# Shaping a minibinder for an Actinomycetes GAF domain-containing protein

The starting design is a 72-residue helical minibinder that rests mainly on its fourth helix, laid against helices near the C-terminus of the target, a GAF domain-containing protein from Actinomycetes. All structures and binding outcomes here are computed, and none has been measured.

Target sequence: MVAEMSNFNERLAAIARELVNEPDMQHTLQRVVEAAAQNLDGETWASVSLVKNRREVETPATSDDRAGRADLLQYELEQGPCLDAIWQQETFQIDDMTVDERYPRWTRAVTEETGIRSSLSLQLFTDAEQKSLGALNLYSPQPGAFDAETRAEALAFAAQAAVALRSAQTEEHLRSGMDTRNVIGMAQGILIERLKITPDQAFGVLSRLSMESNVKLREVARRLVETGEIPNHQPR

Starting design: MTREQRLIVLRALEQMSPEDARWTRRALRRARSKREFIRAIRRRAPRMREEDRFEAYLTIAILLELDPEDEQ

Structure prediction before any mutation:
Amino acid sequence: MVAEMSNFNERLAAIARELVNEPDMQHTLQRVVEAAAQNLDGETWASVSLVKNRREVETPATSDDRAGRADLLQYELEQGPCLDAIWQQETFQIDDMTVDERYPRWTRAVTEETGIRSSLSLQLFTDAEQKSLGALNLYSPQPGAFDAETRAEALAFAAQAAVALRSAQTEEHLRSGMDTRNVIGMAQGILIERLKITPDQAFGVLSRLSMESNVKLREVARRLVETGEIPNHQPR
Amino acid sequence: MTREQRLIVLRALEQMSPEDARWTRRALRRARSKREFIRAIRRRAPRMREEDRFEAYLTIAILLELDPEDEQ
């Protein structure tokens, strides 16, 4: 027991170093699911579910199409352990889908379509204010695949995956600071077209709008771009 | 206010709710200067609908930035 956890901890440390080397969020997500499937006992398939727009859940990465199918069926049927792990902020485990009564429509569909018999859905860390980032979903064709030792390993892996995913998200956020300049350029373009002014004048209008509204420049630019999808008024 | 300044305001009114547009049109008729109009809109803007508030602040920004007489 102690020797087995020590060996797993060494492998986990190697995986954590590997995850740091991934170039962006999508590659990090994909490496997470691959590493989970490769380093847990038995035949295990993995996915990551992420919350988008505070309400929508999607699966951007899977180690196997069957995990992706299991997730998609949860979203279509609006029931399942991944959704509950995210919204209730808990770990959800199904030892045998053929006898578990919590998700009767989902478990029937999933077992028939994929052969999955057991699952473990682990909440990934929430931000300080509210909601889960997402969940790590583990699936197996064997009932009882997630015993106490495997569950402990999965929890330790999920903690490291959450750190790596937050780091990649932070880096994407910094890169998005460069994309913030692009949204300002788009807003300038709308003003240039609408008002027939120079780029410097358009930036001046955006800067003054930011000051007058007490809203950050990026946010006023974003709002202008959003309203710019409305057809321009034709002169009369 | 100049003809061009009035046209800027009139275009903004097309994006506003009828209530806020009506008030803003009245303020435009009463104002003797761009400065008077802007002051009136600044006082009213917190009471406007949120969408109209953005349009009001955009109008102020356009009037202040594109008329260098106020900047000189």

Residues named below belong to the binder if numbered up to 72, and to the target if higher. Along the fourth helix, Phe54 sits against the target's Leu209, Arg223 and Leu224, while Leu58, Ala61 and Ile62 cover a largely nonpolar strip that includes Leu209 and Leu195. Glu65 and Glu71 form salt bridges with the target's Arg208, and Arg42, on the third helix, forms one with Glu212.

Each mutant is built from the best design so far and compared with it. Its replacements carry forward only if it takes that design's place.

## The face of the fourth helix

What does Glu14Asp + Ala61Val + Leu64Ile + Glu65His mean for target engagement?

Prediction: Probably much weaker engagement, with no dependable placement of the binder. Ala61 lies against the target's Arg208 and Leu209, where branched valine may not fit, and histidine is unlikely to preserve Glu65's salt bridge. Leu64 also touches Arg208, while Glu14 has no lasting contact. No single cause can be separated out.

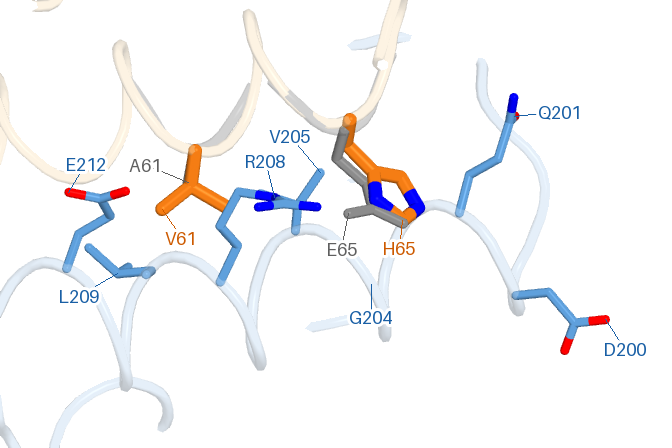
Glu65His and Ala61Val overlaid on the earlier pose near the target's Val205, Arg208 and Leu209, with old side chains gray, new ones orange and target residues blue. Here and below, any dashes link polar atoms that lie close in one sampled model; the text follows the consensus of the predictions, so the two can differ.

What is the expected effect of Leu58Ala + Ile62Ala + Leu64Trp + Leu66Phe on binding?

Prediction: Expected to diminish binding greatly, leaving the pose uncertain. The alanines trim side chains that cover the target's Leu209 and Leu195, while large rings arrive beside Arg208 and Ile197. Hollowing one stretch and crowding the next may spoil the helix's fit.

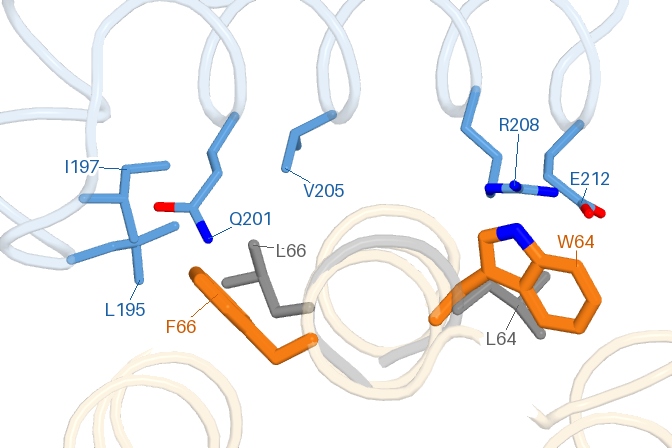
Leu66Phe and Leu64Trp overlaid on the earlier pose near the target's Ile197, Gln201 and Arg208.

How does Glu14His + Phe54Asp + Glu65Met change binding?

Prediction: It severely erodes binding, and no trustworthy complex emerges. Aspartate puts a charge where Phe54's ring meets the target's Leu209 and Leu224, a plausible penalty. Methionine, meanwhile, gives up Glu65's pairing with Arg208.

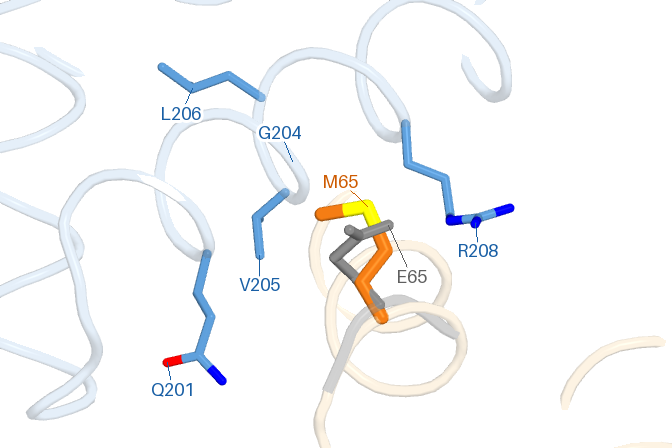
Glu65Met overlaid on the earlier pose near the target's Gly204, Val205 and Arg208.

## The first helix and the flanks of the fourth

What is the effect of Gln15Trp + Glu55Phe + Tyr57Leu + Leu64Glu?

Prediction: Strongly positive. This becomes the best design so far, with all four replacements kept. Neither Gln15 nor Glu55 holds a steady contact, but Trp15 settles against the target's Ile190, Arg194, Leu195 and Leu224, and Phe55 reaches Thr227. The pose shifts, bringing Ile8 onto Leu195 and Ile197 and letting Arg11 hydrogen-bond to the backbone of Leu195.

Leu57 keeps the tyrosine's contacts with Glu212 and Ser213. Glu64 adds a backbone hydrogen bond with Arg208, though it sits near the similarly charged Glu212. Recruiting the first helix to a nonpolar patch probably helps, but the credit belongs to the set.

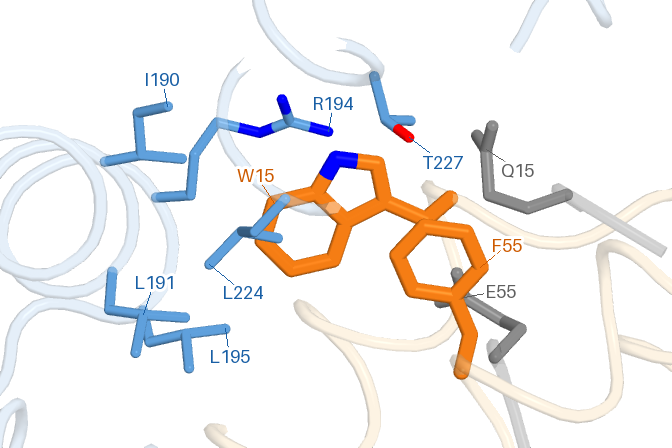
Gln15Trp and Glu55Phe with the target's Ile190, Arg194, Leu195, Leu224 and Thr227.

What follows for engagement from Glu14Asp + Trp15Glu + Ala61Ser?

Prediction: Probably weaker engagement. Glu15 leaves the tryptophan's patch and ends up beside the target's Glu229, negative against negative. In the shifted pose, Arg11 loses its hydrogen bond and Ile8 moves to Pro231 and Asn232. Ser61 gains a hydrogen bond to the backbone of Leu209 but loses Val205. Displacement of the first helix seems the likeliest cost.

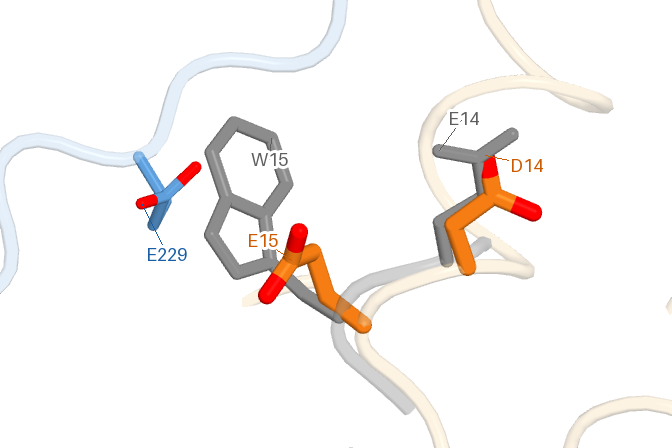
Trp15Glu and Glu14Asp near the target's Glu229, with the old binder overlaid on the new pose.

## Around the target's Arg208 and Glu212

How is Glu14Arg + Ile60Phe + Ile62Val + Glu65Gln expected to affect binding?

Prediction: Expected to diminish binding sharply, with no reliable pose. Phenylalanine adds bulk beside the target's Glu212, valine shortens the side chain covering Leu195 and Val205, and glutamine removes the charge paired with Arg208. Position 14 reverses charge at the fringe. Their separate effects are unresolved.

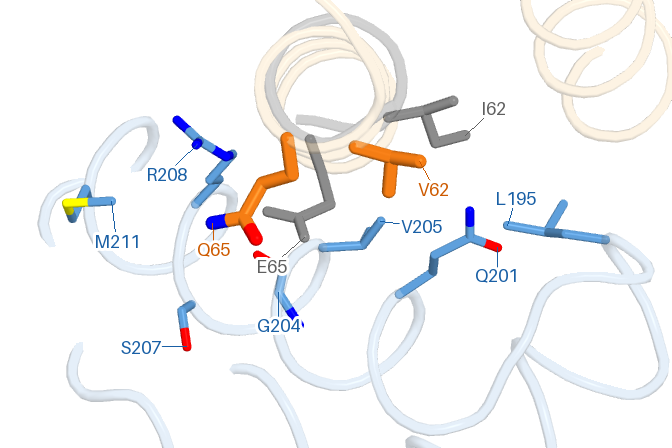
Glu65Gln and Ile62Val overlaid on the earlier pose near the target's Leu195, Val205 and Arg208.

What does Ile8Met + Pro18Tyr + Arg42Lys + Glu64Tyr do to binding?

Prediction: It erodes binding. Tyr64 removes the like-charge encounter with the target's Glu212 but forfeits the hydrogen bond with Arg208. Lys42 keeps its salt bridge, and Tyr18 stays peripheral. Met8 holds only Ile197, and Trp15 also slips off Leu195, so poorer coverage of that leucine may contribute.

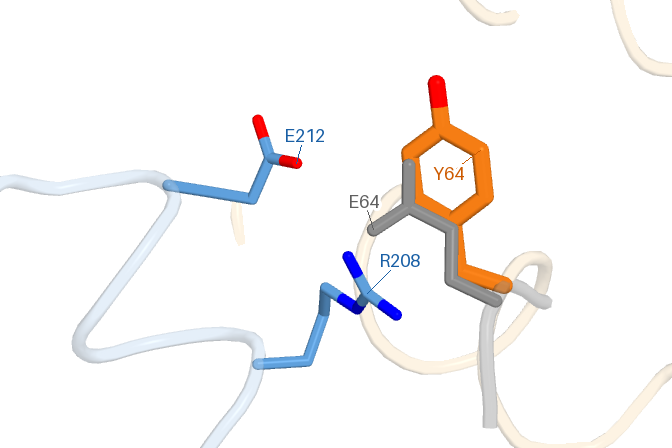
Glu64Tyr with the target's Arg208 and Glu212.

Which way does Leu28Met + Glu65Gln + Pro68Ala move binding?

Prediction: In a positive direction. This is now the best design so far, and all three replacements stay. Gln65 still lies over the target's Gly204 and Val205, exchanging the salt bridge with Arg208 for a hydrogen bond. Met28 has no steady target contact, and Ala68 only grazes Arg208.

Removing proline may steady the helix end, where Glu69 now hydrogen-bonds to Gln201. Arg11 gains contact with Arg194 and Trp15 with Leu191, although Ile8 leaves Leu195, Phe54 leaves Val220 and Glu64 leaves Arg208. Glu65Gln also appears in the mutant carrying Ile60Phe, so its companions or background evidently matter.

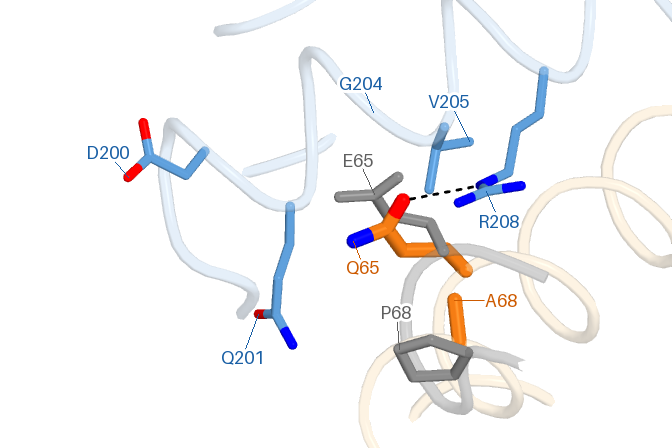
Glu65Gln and Pro68Ala with the target's Gln201, Gly204, Val205 and Arg208.

## The surfaces around the target's Leu209 and Leu195

What is the consequence of Phe54Leu + Glu64Leu + Leu66Val for engagement?

Prediction: Probably far weaker engagement, and the binder's position is unresolved. Leucine keeps position 54 nonpolar but may fill the space among the target's Leu209, Arg223 and Leu224 less well than a ring. Removing the charge near Glu212 does not rescue the set, and Leu66 has only a slight contact to lose.

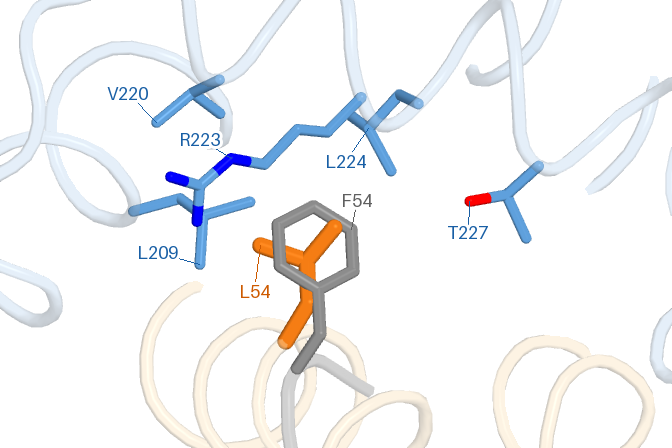
Phe54Leu with the target's Leu209, Val220, Arg223 and Leu224.

What should Arg11Lys + Phe54His + Leu58Val do to binding?

Prediction: Expected to diminish binding greatly, without a credible pose. Arg11 lies along the target's Arg194, Leu195 and Lys196, and lysine keeps its charge but not its broad hydrogen-bonding head. A more polar ring at 54 and a shorter side chain at 58 could both loosen the hold on Leu209.

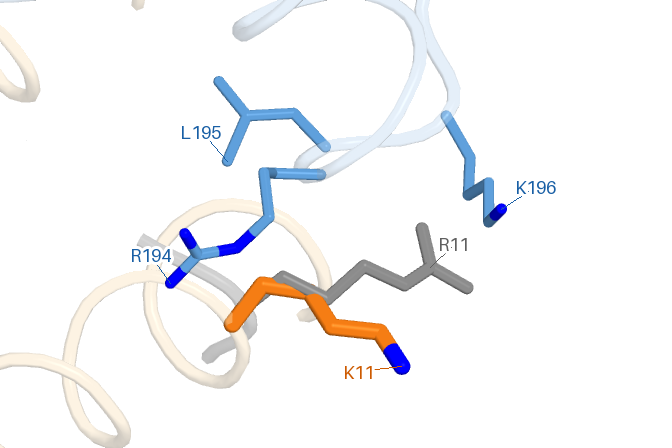
Arg11Lys overlaid on the earlier pose near the target's Arg194, Leu195 and Lys196.

How does binding respond to Phe54Glu + Leu57Ile + Ala61Gly + Glu64Tyr?

Prediction: It erodes badly, and no convincing placement remains. Glutamate might seem suited to the target's Arg223, but position 54 also faces two leucines. Glycine removes the methyl group touching Val205, Arg208 and Leu209 and may destabilize the helix. The changes near Glu212, at 57 and 64, cannot be judged separately.

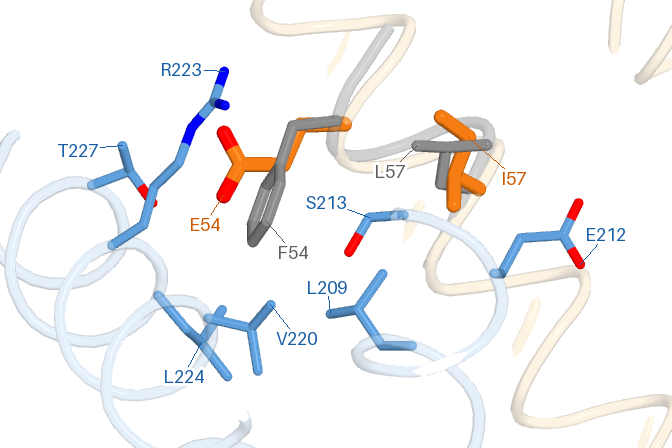
Phe54Glu and Leu57Ile overlaid on the earlier pose near the target's Leu209, Glu212, Ser213 and Arg223.

What is the effect of Arg11Gln + Pro18Tyr + Arg42Lys?

Prediction: Strongly negative. Gln11 only brushes the target's Arg194 and Leu195, without the arginine's backbone hydrogen bond. Ile8 leaves Ile197, and Trp15 leaves Leu195. Lys42 this time loses the salt bridge to Glu212, while Tyr18 makes no steady contact. Both the first and third helices appear to lose their grip.

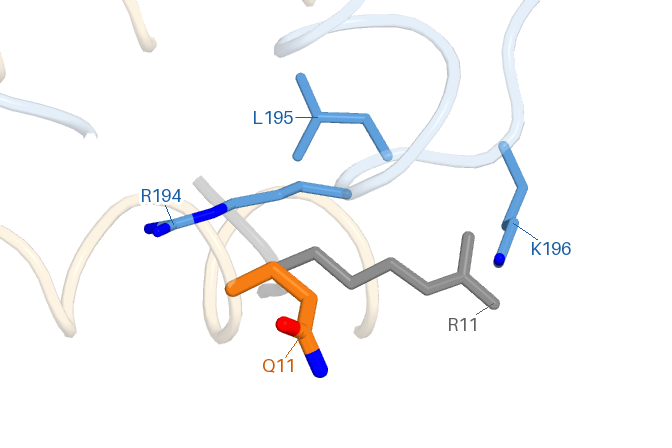
Arg11Gln with the target's Arg194, Leu195 and Lys196.

Where does Arg11Tyr + Ala12Val + Glu64Leu leave engagement?

Prediction: Probably much weaker, with the pose in doubt. A rigid tyrosine may be unable to follow arginine's path to the backbone of the target's Leu195, and valine adds bulk beside that same leucine. Removing Glu64's charge again fails to rescue the combination.

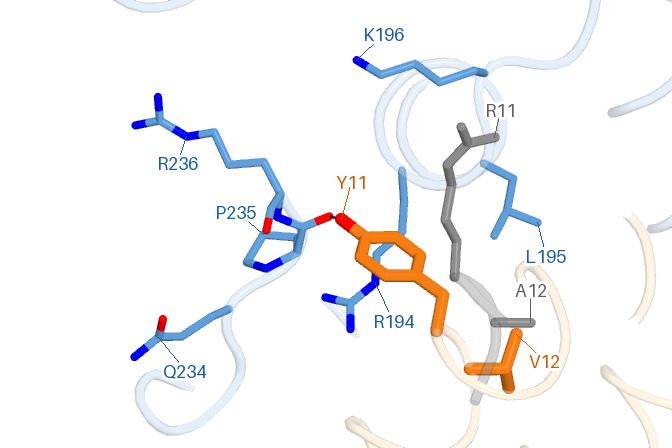
Arg11Tyr and Ala12Val with the target's Arg194, Leu195 and Lys196.

What effect is expected from Arg11Lys + Leu58Tyr + Glu69Phe?

Prediction: Expected to diminish binding severely, with no dependable complex. Besides altering Arg11, this mutant puts a large ring where Leu58 meets the target's Leu209 and removes the side chain that hydrogen-bonds to Gln201. Any of the three could contribute.

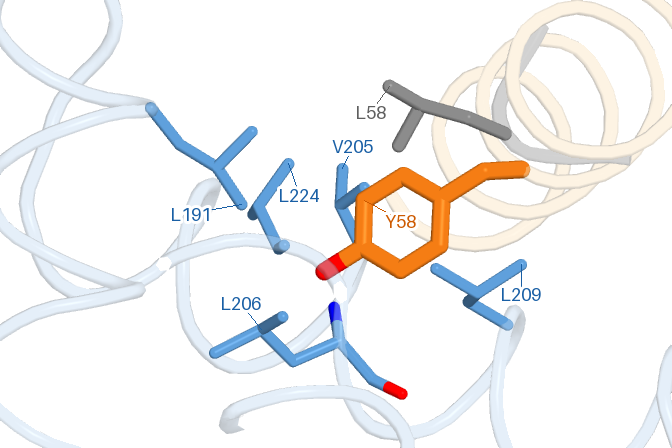
Leu58Tyr overlaid on the earlier pose near the target's Leu191, Val205, Leu209 and Leu224.

How does Asp52Glu + Phe54Tyr + Leu66Phe alter binding?

Prediction: It greatly erodes binding, and the placement becomes uncertain. Asp52 has no steady contact and Leu66 only skims the target's Gln201, so suspicion falls on the hydroxyl added near Leu209 and Leu224. Crowding by Phe66 remains possible too.

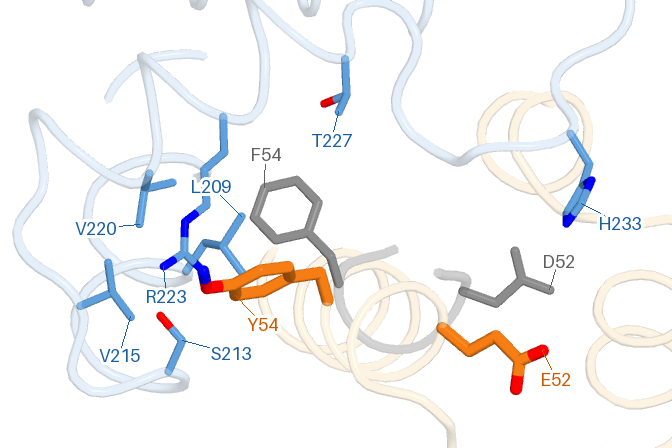
Phe54Tyr and Asp52Glu with the target's Leu209, Val220 and Arg223.

## Across the first and fourth helices

What is the effect of Glu14Asn + Trp15Asp + Ser17Leu?

Prediction: Strongly negative. Asp15 keeps none of the tryptophan's contacts with the target's Ile190, Leu191, Arg194 and Leu195, and neither Asn14 nor the loop residue Leu17 supplies any. The pose shifts, costing Ile8 its contact with Ile197 and Arg11 its hydrogen bond. As with Trp15Glu, an acid seems unable to hold the first helix on this patch.

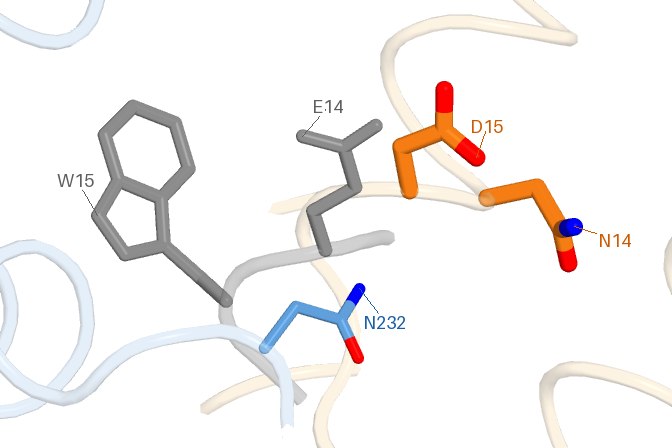
Trp15Asp and Glu14Asn near the target's Asn232, with the old binder overlaid on the new pose.

What does Phe54Leu + Leu58Tyr + Glu64Lys imply for engagement?

Prediction: Probably far weaker engagement, in a different pose. Leu54 and Tyr58 abandon the target's Leu209 for a surface around Phe125, Thr126 and Ala162. Lys64, though opposite in charge to Glu212, finds no steady partner. The move more likely reflects a spoiled original fit than a useful second site.

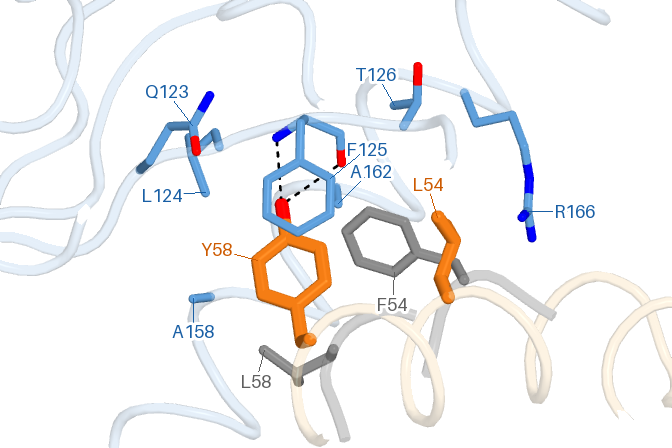
Leu58Tyr and Phe54Leu near the target's Phe125, Thr126 and Ala162, with the old binder overlaid on the new pose.

How should Ile8Val + Ala12Glu + Phe55Trp + Gln65Ser affect binding?

Prediction: Expected to diminish binding greatly. Glu12 gains a salt bridge with the target's Arg194, and Trp55 adds Leu224 to its contact with Thr227. However, Val8 loses Ile197, Ser65 loses Gly204 and Arg208, and Arg11 trades Leu195 and Lys196 for a hydrogen bond to the backbone of Arg194. The losses apparently outweigh the gains.

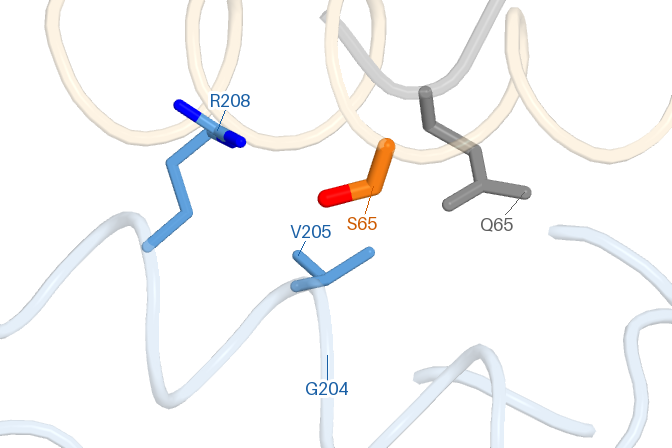
Gln65Ser near the target's Gly204, Val205 and Arg208, with the old binder overlaid on the new pose.

## What this target wants from a binder

The best design overall carries Gln15Trp + Leu28Met + Glu55Phe + Tyr57Leu + Leu64Glu + Glu65Gln + Pro68Ala. It is predicted to bind far better than the start, with a confidently modelled interface.

Final design: MTREQRLIVLRALEWMSPEDARWTRRAMRRARSKREFIRAIRRRAPRMREEDRFFALLTIAILEQLDAEDEQ

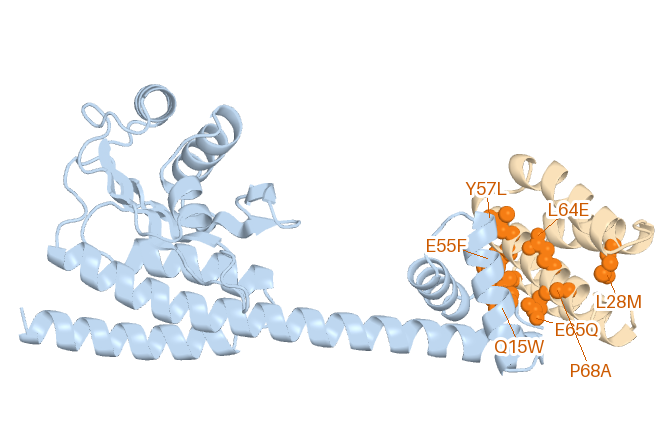
The whole final complex, with the target pale blue, the binder pale orange and side chains that differ from the start as orange spheres.

Because replacements always come in groups, preferences at individual positions are inferences. The predictions favor a binder that engages with two helices. On the first, they favor a large aromatic at 15 over the target's Ile190, Leu191 and Leu195, arginine at 11 to reach the backbone of Leu195, and isoleucine at 8 against Ile197.

On the fourth, they favor a closely fitted nonpolar face over the target's Leu195, Val205, Leu209 and Leu224, made of Phe54, Leu58, a small Ala61 and Ile62, with Phe55, Leu57 and Ile60 alongside. Polar partners suit the rim: Gln65 for Arg208, Glu69 for Gln201 and Arg42 for Glu212. Glu64 is tolerated despite its like-charged neighbor.

The predictions argue against acids at 15 or 54, against resizing the side chains at 58, 61 and 62, and against trading established contacts for new ones at the edge. Every mutant that replaces Phe54 or Arg11 fares far worse in the models, even when the replacement is chemically similar.